Nanobody design against TonB

Target, protein TonB from Pseudomonadota: MSFLRSATVLAASLMIALAAHAAPKIVKKVPPDFPAEASKKGISTGVVKAKLVIEADGKVSDVEIVEAEPKRVFDRAVKAALMEWKFEPGEKTSHEVKLVFKNED

Starting nanobody (both chains numbered sequentially): QVQLQESGGGLVQAGGSLRLSCAASGGISSIKGMAWFRQAPGKAREFAAGINLVYGFTDYEDSVKGRFTISRDNAKNTMYLQMNSLKPEDTAVYYCAAKVGDPWLLSTRPSEYDYWGKGTQVTVSS

The two are predicted to dock like this:
Amino acid sequence: MSFLRSATVLAASLMIALAAHAAPKIVKKVPPDFPAEASKKGISTGVVKAKLVIEADGKVSDVEIVEAEPKRVFDRAVKAALMEWKFEPGEKTSHEVKLVFKNED
Amino acid sequence: QVQLQESGGGLVQAGGSLRLSCAASGGISSIKGMAWFRQAPGKAREFAAGINLVYGFTDYEDSVKGRFTISRDNAKNTMYLQMNSLKPEDTAVYYCAAKVGDPWLLSTRPSEYDYWGKGTQVTVSS
């Protein structure tokens, strides 16, 4: 009997009962704006991975930039957009999303 | 109207390789992203790899990163998943999925995909 099996009884039950059947559904998506600063620098594309904290009522309460290429160019646009997103109500959770940018101004 | 057909699944020994194909037909000009999802017995359908067809960006689930490579042949309207260094834990039904909206989002949730193939079985024996 492993120590992990005892601890996993709750976690495995949680994963079997909760994680296997539920993912938060996006109710409202807001696309990020392409920043004028990026256009001035001749930056035409970008990719940003962000972590959202989703409250039980489905509101996004926090956005953390996890990865960005290029760095520090699209961060504010991503945060501004993601803070307007809404999810179906459920348990408070976090989720990662990846956004892509292409210059269309 | 988009139709997706997977092929290339099968039985392979651990450490081996497989290449999955997903042929797209129908309203294929509307497709903005494609992905591979996988479902092991008794588990939820989970993201494995995805590609944004507008900008060419890819994304991978952490457990397959470095082993799996997603690619597309535009001339054949076919997406591929090259799976190397396969492990028994990679055993699953692999589904091809396509989305027609939000080219600015690399989606990892099944609910964000509009069209699905029927799946192809991959079995990795130890």

All structures here were computed rather than measured, so every effect on binding is a prediction.

1. The binder with N52I was predicted to be comparable to the starting design. Asn52 in CDR2 only grazed the target's Val100, and isoleucine did the same. A more hydrophobic side chain apparently had little to offer at that distance, and the change was dropped.

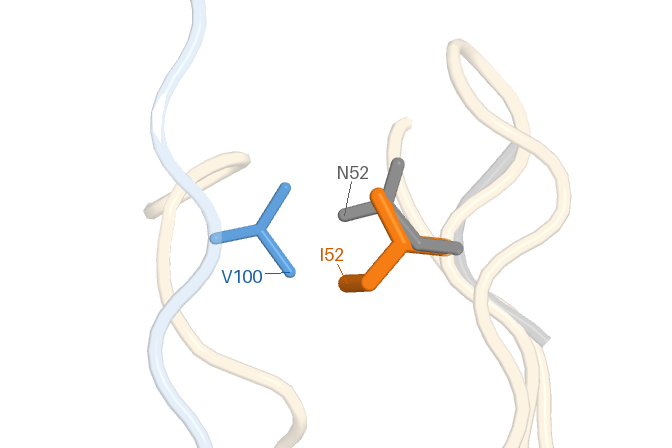
N52I beside target Val100, with the old side chain in gray, the new one in orange and the target in blue. Dashes in these pictures mark polar contacts in a single prediction; the description keeps to bonds found in a majority of the models.

2. Under R109L, predicted affinity rose, and this design became the current lead. Arg109 in CDR3 had lain against the target's Ile26 and His95, hydrogen-bonding to the histidine. Leucine gave up that bond, kept both contacts and added Pro24, while binder Leu105 and Pro110 reached target Val97 and Ala23, respectively. This largely nonpolar patch probably suited a hydrocarbon side chain better than a charged one.

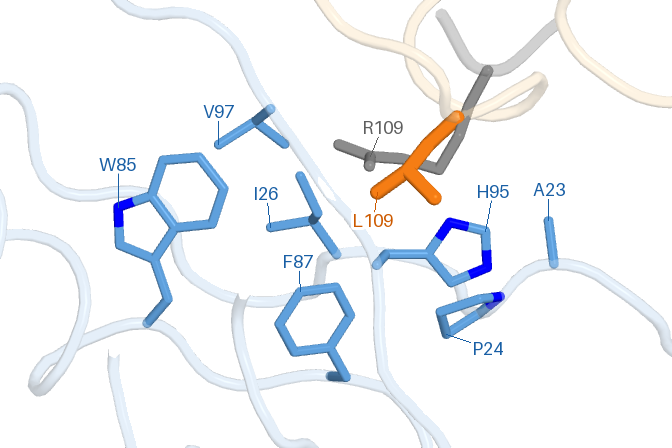
R109L among target Pro24, Ile26 and His95.

3. With L106M in place, the target was predicted to be engaged better than by the current lead. In that lead, CDR3 Leu106 offered only a backbone hydrogen bond to target Lys98. Methionine kept it and also settled against Lys98 and Val100, perhaps because its flexible chain could follow the strand's surface. Binder Leu105 and Pro110 lost some contacts, but L106M was carried forward alongside R109L.

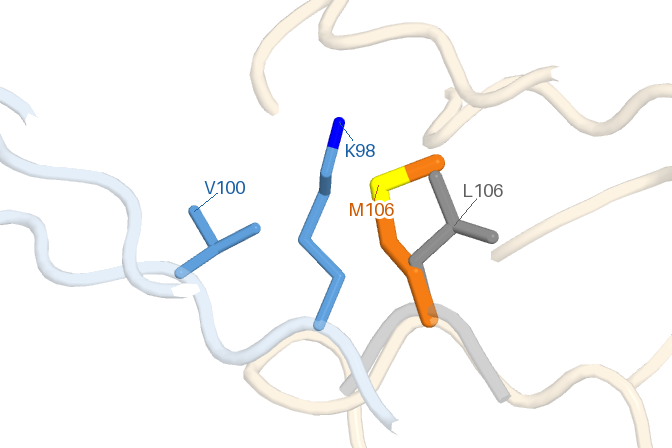
L106M next to target Lys98 and Val100.

4. The F57Y variant's modeled grip was about as tight as before. Both rings at this CDR2 position rested on the target's Val47 and Val100, and the added hydroxyl found no partner on the target. Phe57 was retained.

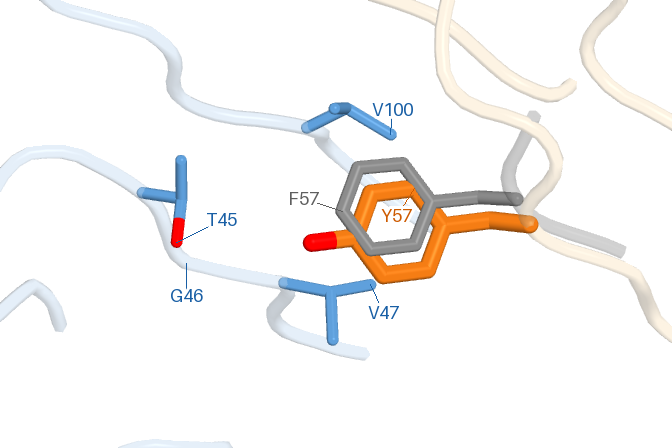
F57Y near target Val47 and Val100.

5. E112L was predicted to destabilize the complex and was not kept. Glu112 in CDR3 touched target Ile26 and Lys29 and formed a salt bridge with the lysine. Leucine touched both but could not pair with the charge, and binder Trp104 also lost contact with Lys29. New contacts with target Phe87 and Ala23 apparently did not make up for this.

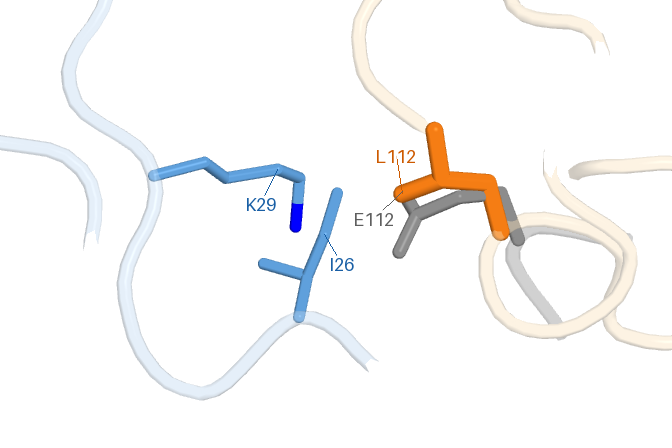
E112L beside target Ile26 and Lys29.

6. The Y55L mutant was expected to bind more avidly than the current lead and replaced it. Tyr55 in CDR2 had contacted target Val100, Lys102 and Glu104, with a hydrogen bond to the glutamate. Leucine traded Glu104 for Thr45, while binder Asn52 closed on Val100 and Phe57 on Gly46. Removing the bulky ring may have let CDR2 sit closer to the target's strands.

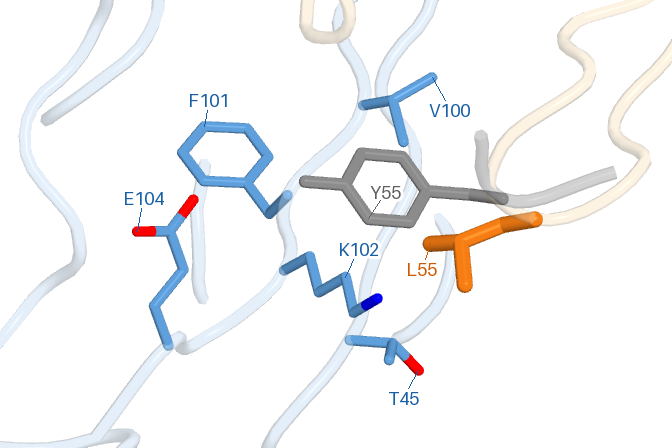
Y55L with target Thr45, Val100, Lys102 and Glu104.

7. The binder with the reversion M106L was predicted to be weaker than the current lead. Leucine preserved the backbone hydrogen bond and side-chain contact with target Lys98 but fell short of Val100, and binder Phe57 lost Gly46. This supported the idea that methionine's reach mattered, and Met106 stayed.

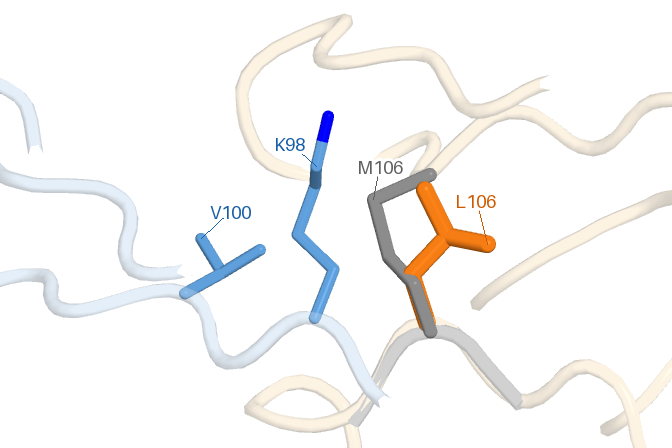
M106L next to target Lys98 and Val100.

8. Under L109Y, computed affinity fell, so the change was discarded. Tyrosine kept leucine's contacts with target Pro24, Ile26 and His95, added Ala23 and Phe87, and hydrogen-bonded to His95. These contacts alone did not explain the decline, though fitting a large ring with a polar tip here may have carried a cost.

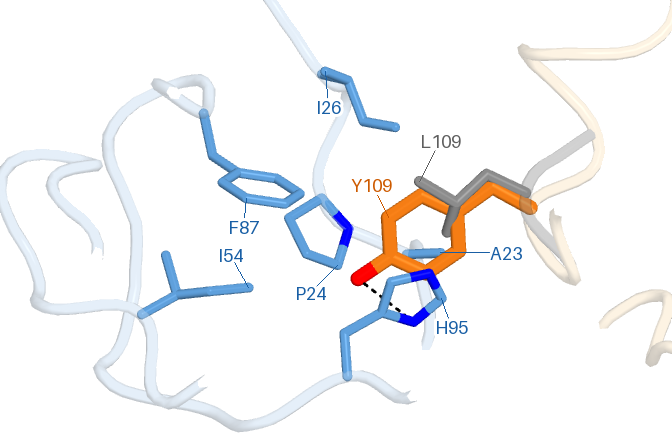
L109Y among target Ala23, Pro24, Ile26, Phe87 and His95.

9. With E112W in place, modeled engagement was far worse than with the current lead. Tryptophan still met target Ile26 and Lys29 but, like leucine, forfeited the salt bridge. Binder Phe57 lost Gly46 and Met106 lost Val100, although other contacts appeared, including a hydrogen bond from binder Ser111 to the target's Pro24 backbone. The ring's bulk probably compounded the missing charge, and Glu112 was retained.

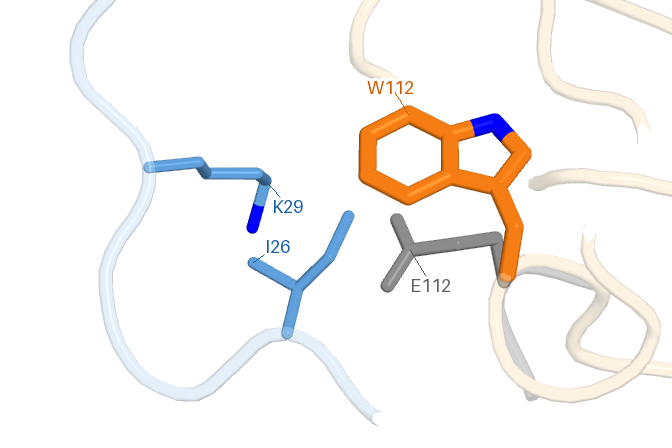
E112W beside target Ile26 and Lys29.

10. The W104R variant's predicted grip was far looser than before, and it was set aside. Trp104 in CDR3 had nestled among target Lys29, Val30, Pro31, Pro32, Trp85 and Leu99, with a backbone-to-backbone hydrogen bond to Val100. The arginine variant could not be placed reliably, so its contacts were unknown. A positive charge was presumably a poor match for this mostly hydrophobic site.

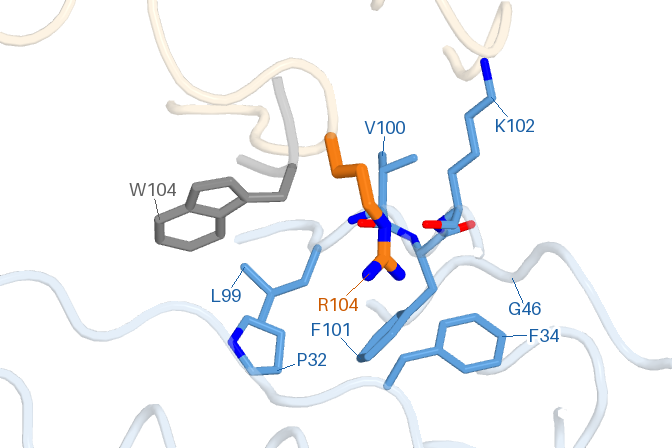
W104R laid onto the earlier design's pose, near target Pro32, Leu99 and Val100.

11. L55T left the predicted stability of the complex essentially unchanged. Threonine held on to target Val100 and Lys102 but not Thr45. The backbone of binder Val54 gained a hydrogen bond to Lys102, while Asn52 lost its contact with Val100 and Thr108 its hydrogen bond to His95. The position seemed to tolerate a small polar residue, but Leu55 stayed.

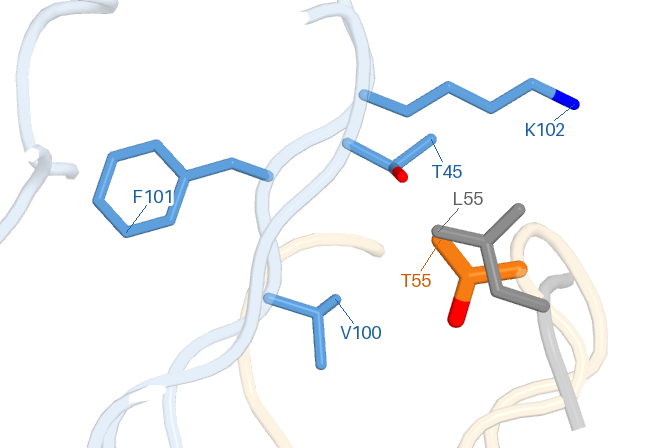
L55T with target Thr45, Val100 and Lys102.

12. The V54D mutant was expected to bind about as well as the current lead and was not adopted. Val54 in CDR2 had only brushed target Lys102, whereas aspartate formed a salt bridge with it. Binder Lys65, in the framework, also paired with target Glu67. Such charge pairs may have gained little over their interactions with water.

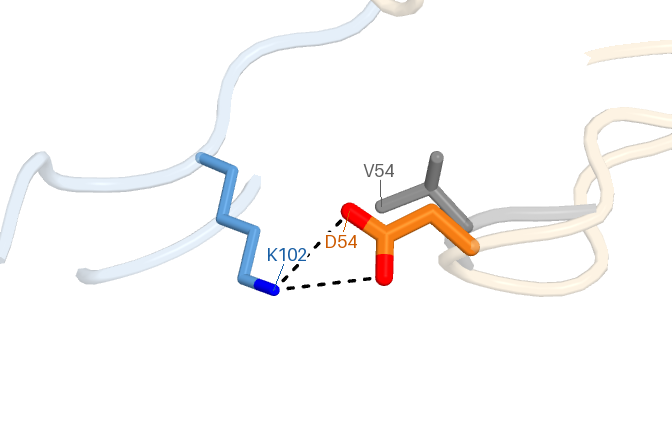
V54D beside target Lys102.

13. The binder with L105Y was predicted to be weaker than the current lead and was dropped. Leu105 in CDR3 leaned on target Trp85. Tyrosine added Val97, Leu99 and Lys29, hydrogen-bonding to the lysine, but the bond between binder Thr108 and target His95 disappeared. That bond had also vanished without penalty under L55T, so the contacts gave no clear explanation.

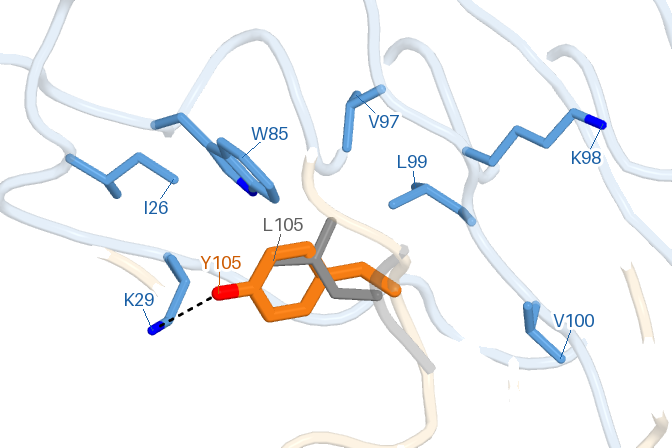
L105Y among target Lys29, Trp85, Val97 and Leu99.

14. Under the reversion L109R, predicted affinity went down. Arginine touched target Pro24 and His95 and regained its hydrogen bond to the histidine, but it missed Ile26, and binder Thr108 lost its own bond to His95. Nonpolar contact again appeared more valuable here than a hydrogen bond, and Leu109 was kept.

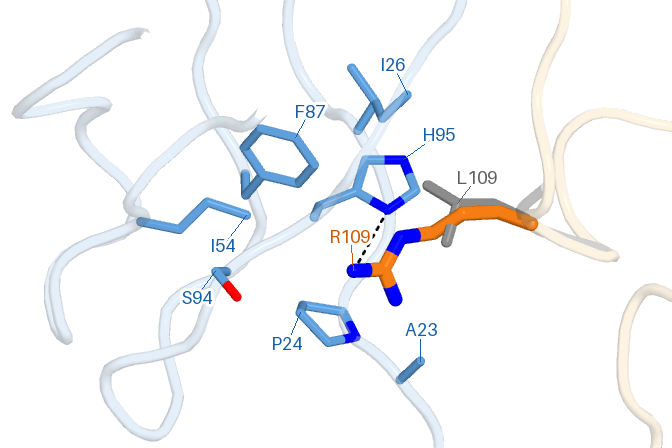
L109R among target Pro24, Ile26 and His95.

15. With L105M in place, the target was predicted to be engaged about as well as by the current lead. Methionine extended beyond leucine's contact with target Trp85 to Ile26, Lys29, Val97 and Leu99. As with tyrosine, touching more residues brought no benefit, although the flexible chain was tolerated. Leu105 remained.

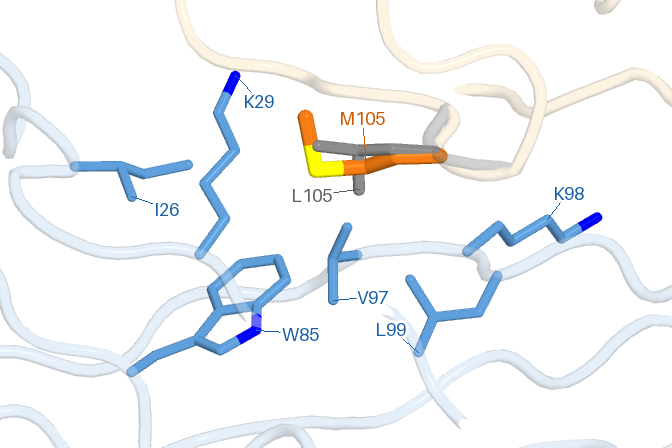
L105M among target Ile26, Lys29, Trp85, Val97 and Leu99.

16. The L109K variant's computed grip was looser than before, and the change was rejected. Lysine stayed against target His95 and hydrogen-bonded to the Pro24 backbone, but gave up leucine's packing with Pro24 and Ile26. Binder Thr108 again lost its bond to His95. Like arginine and tyrosine, lysine brought a polar end group to a patch that seemed to prefer none.

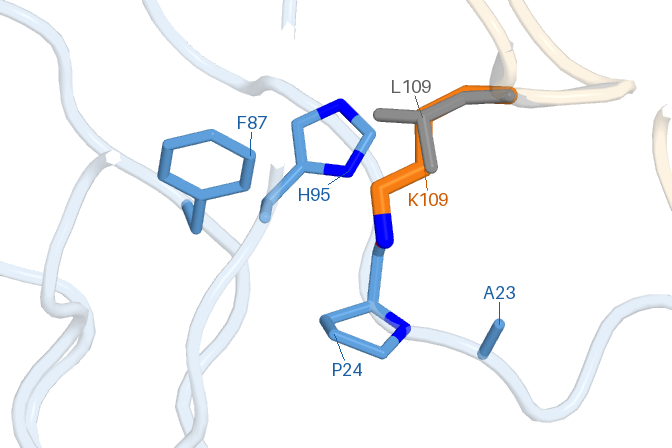
L109K near target Pro24 and His95, with the old binder laid onto the new pose.

17. L55V was predicted to leave the complex about as stable as before. Valine reproduced leucine's contacts with target Thr45, Val100 and Lys102. Together with the threonine result, this suggested that compactness mattered more here than the exact side chain. The current lead kept Leu55.

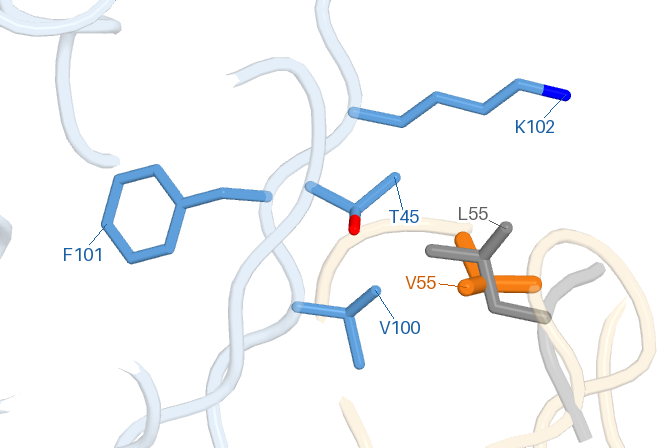
L55V with target Thr45, Val100 and Lys102.

18. The W104F mutant was expected to bind much as the current lead did and was not taken forward. Phenylalanine retained target Pro31, Pro32 and the backbone hydrogen bond to Val100, but lost Lys29, Val30, Trp85 and Leu99. Binder Thr108 also lost its bond to His95. An aromatic ring against the two prolines may have supplied most of what tryptophan offered.

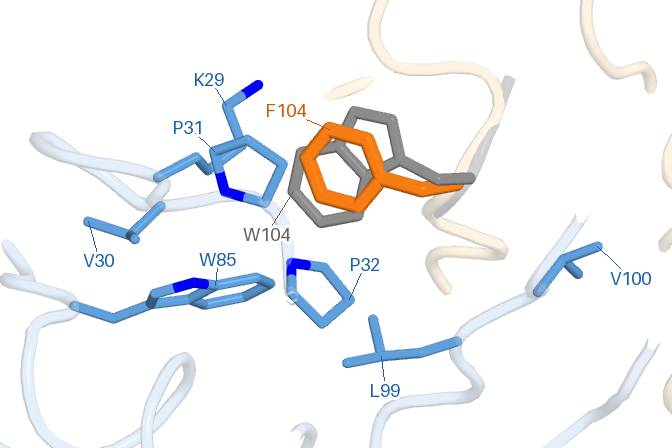
W104F among target Pro31, Pro32, Trp85 and Val100.

19. The binder with W104Y was predicted to be comparable to the current lead. Like phenylalanine, tyrosine kept only target Pro31, Pro32 and the Val100 backbone bond, and the bond from binder Thr108 to His95 was lost. Its hydroxyl added no interaction with the target, and Trp104 stayed.

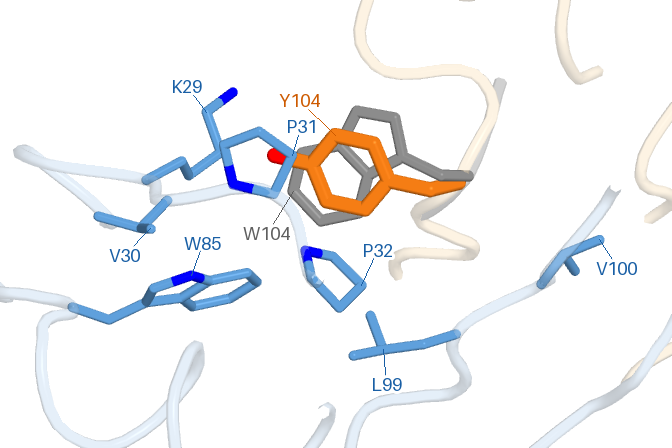
W104Y among target Pro31, Pro32, Trp85 and Val100.

The best design combined Y55L, L106M and R109L and was predicted to bind far better than the starting nanobody, with a confidently modeled interface.

Final sequence: QVQLQESGGGLVQAGGSLRLSCAASGGISSIKGMAWFRQAPGKAREFAAGINLVLGFTDYEDSVKGRFTISRDNAKNTMYLQMNSLKPEDTAVYYCAAKVGDPWLMSTLPSEYDYWGKGTQVTVSS

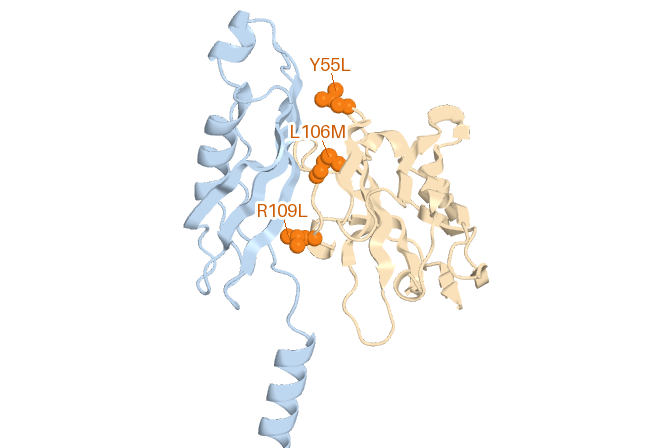
The final complex, with the target in pale blue, the binder in pale orange and the side chains that differ from the start as orange spheres.

Overall, the predictions favored a binder whose CDR3 formed backbone hydrogen bonds to the target's strand at Lys98 and Val100. Along that loop, they favored an aromatic ring at position 104 against target Pro31 and Pro32, leucine or methionine at 105 by Trp85, and methionine at 106 across Lys98 and Val100. Position 109 did best with leucine against target Pro24, Ile26 and His95, and 112 with glutamate paired to Lys29. In CDR2, they favored a compact leucine, valine or threonine at 55 near target Val100 and Lys102, with phenylalanine or tyrosine at 57 over Val47 and Val100.

The changes to avoid, by the same predictions, were arginine at binder position 104, tyrosine at 55 or 105, charged or polar-tipped side chains at 109, and hydrophobic replacements for Glu112. Extra contacts, hydrogen bonds and salt bridges did not by themselves improve predicted binding.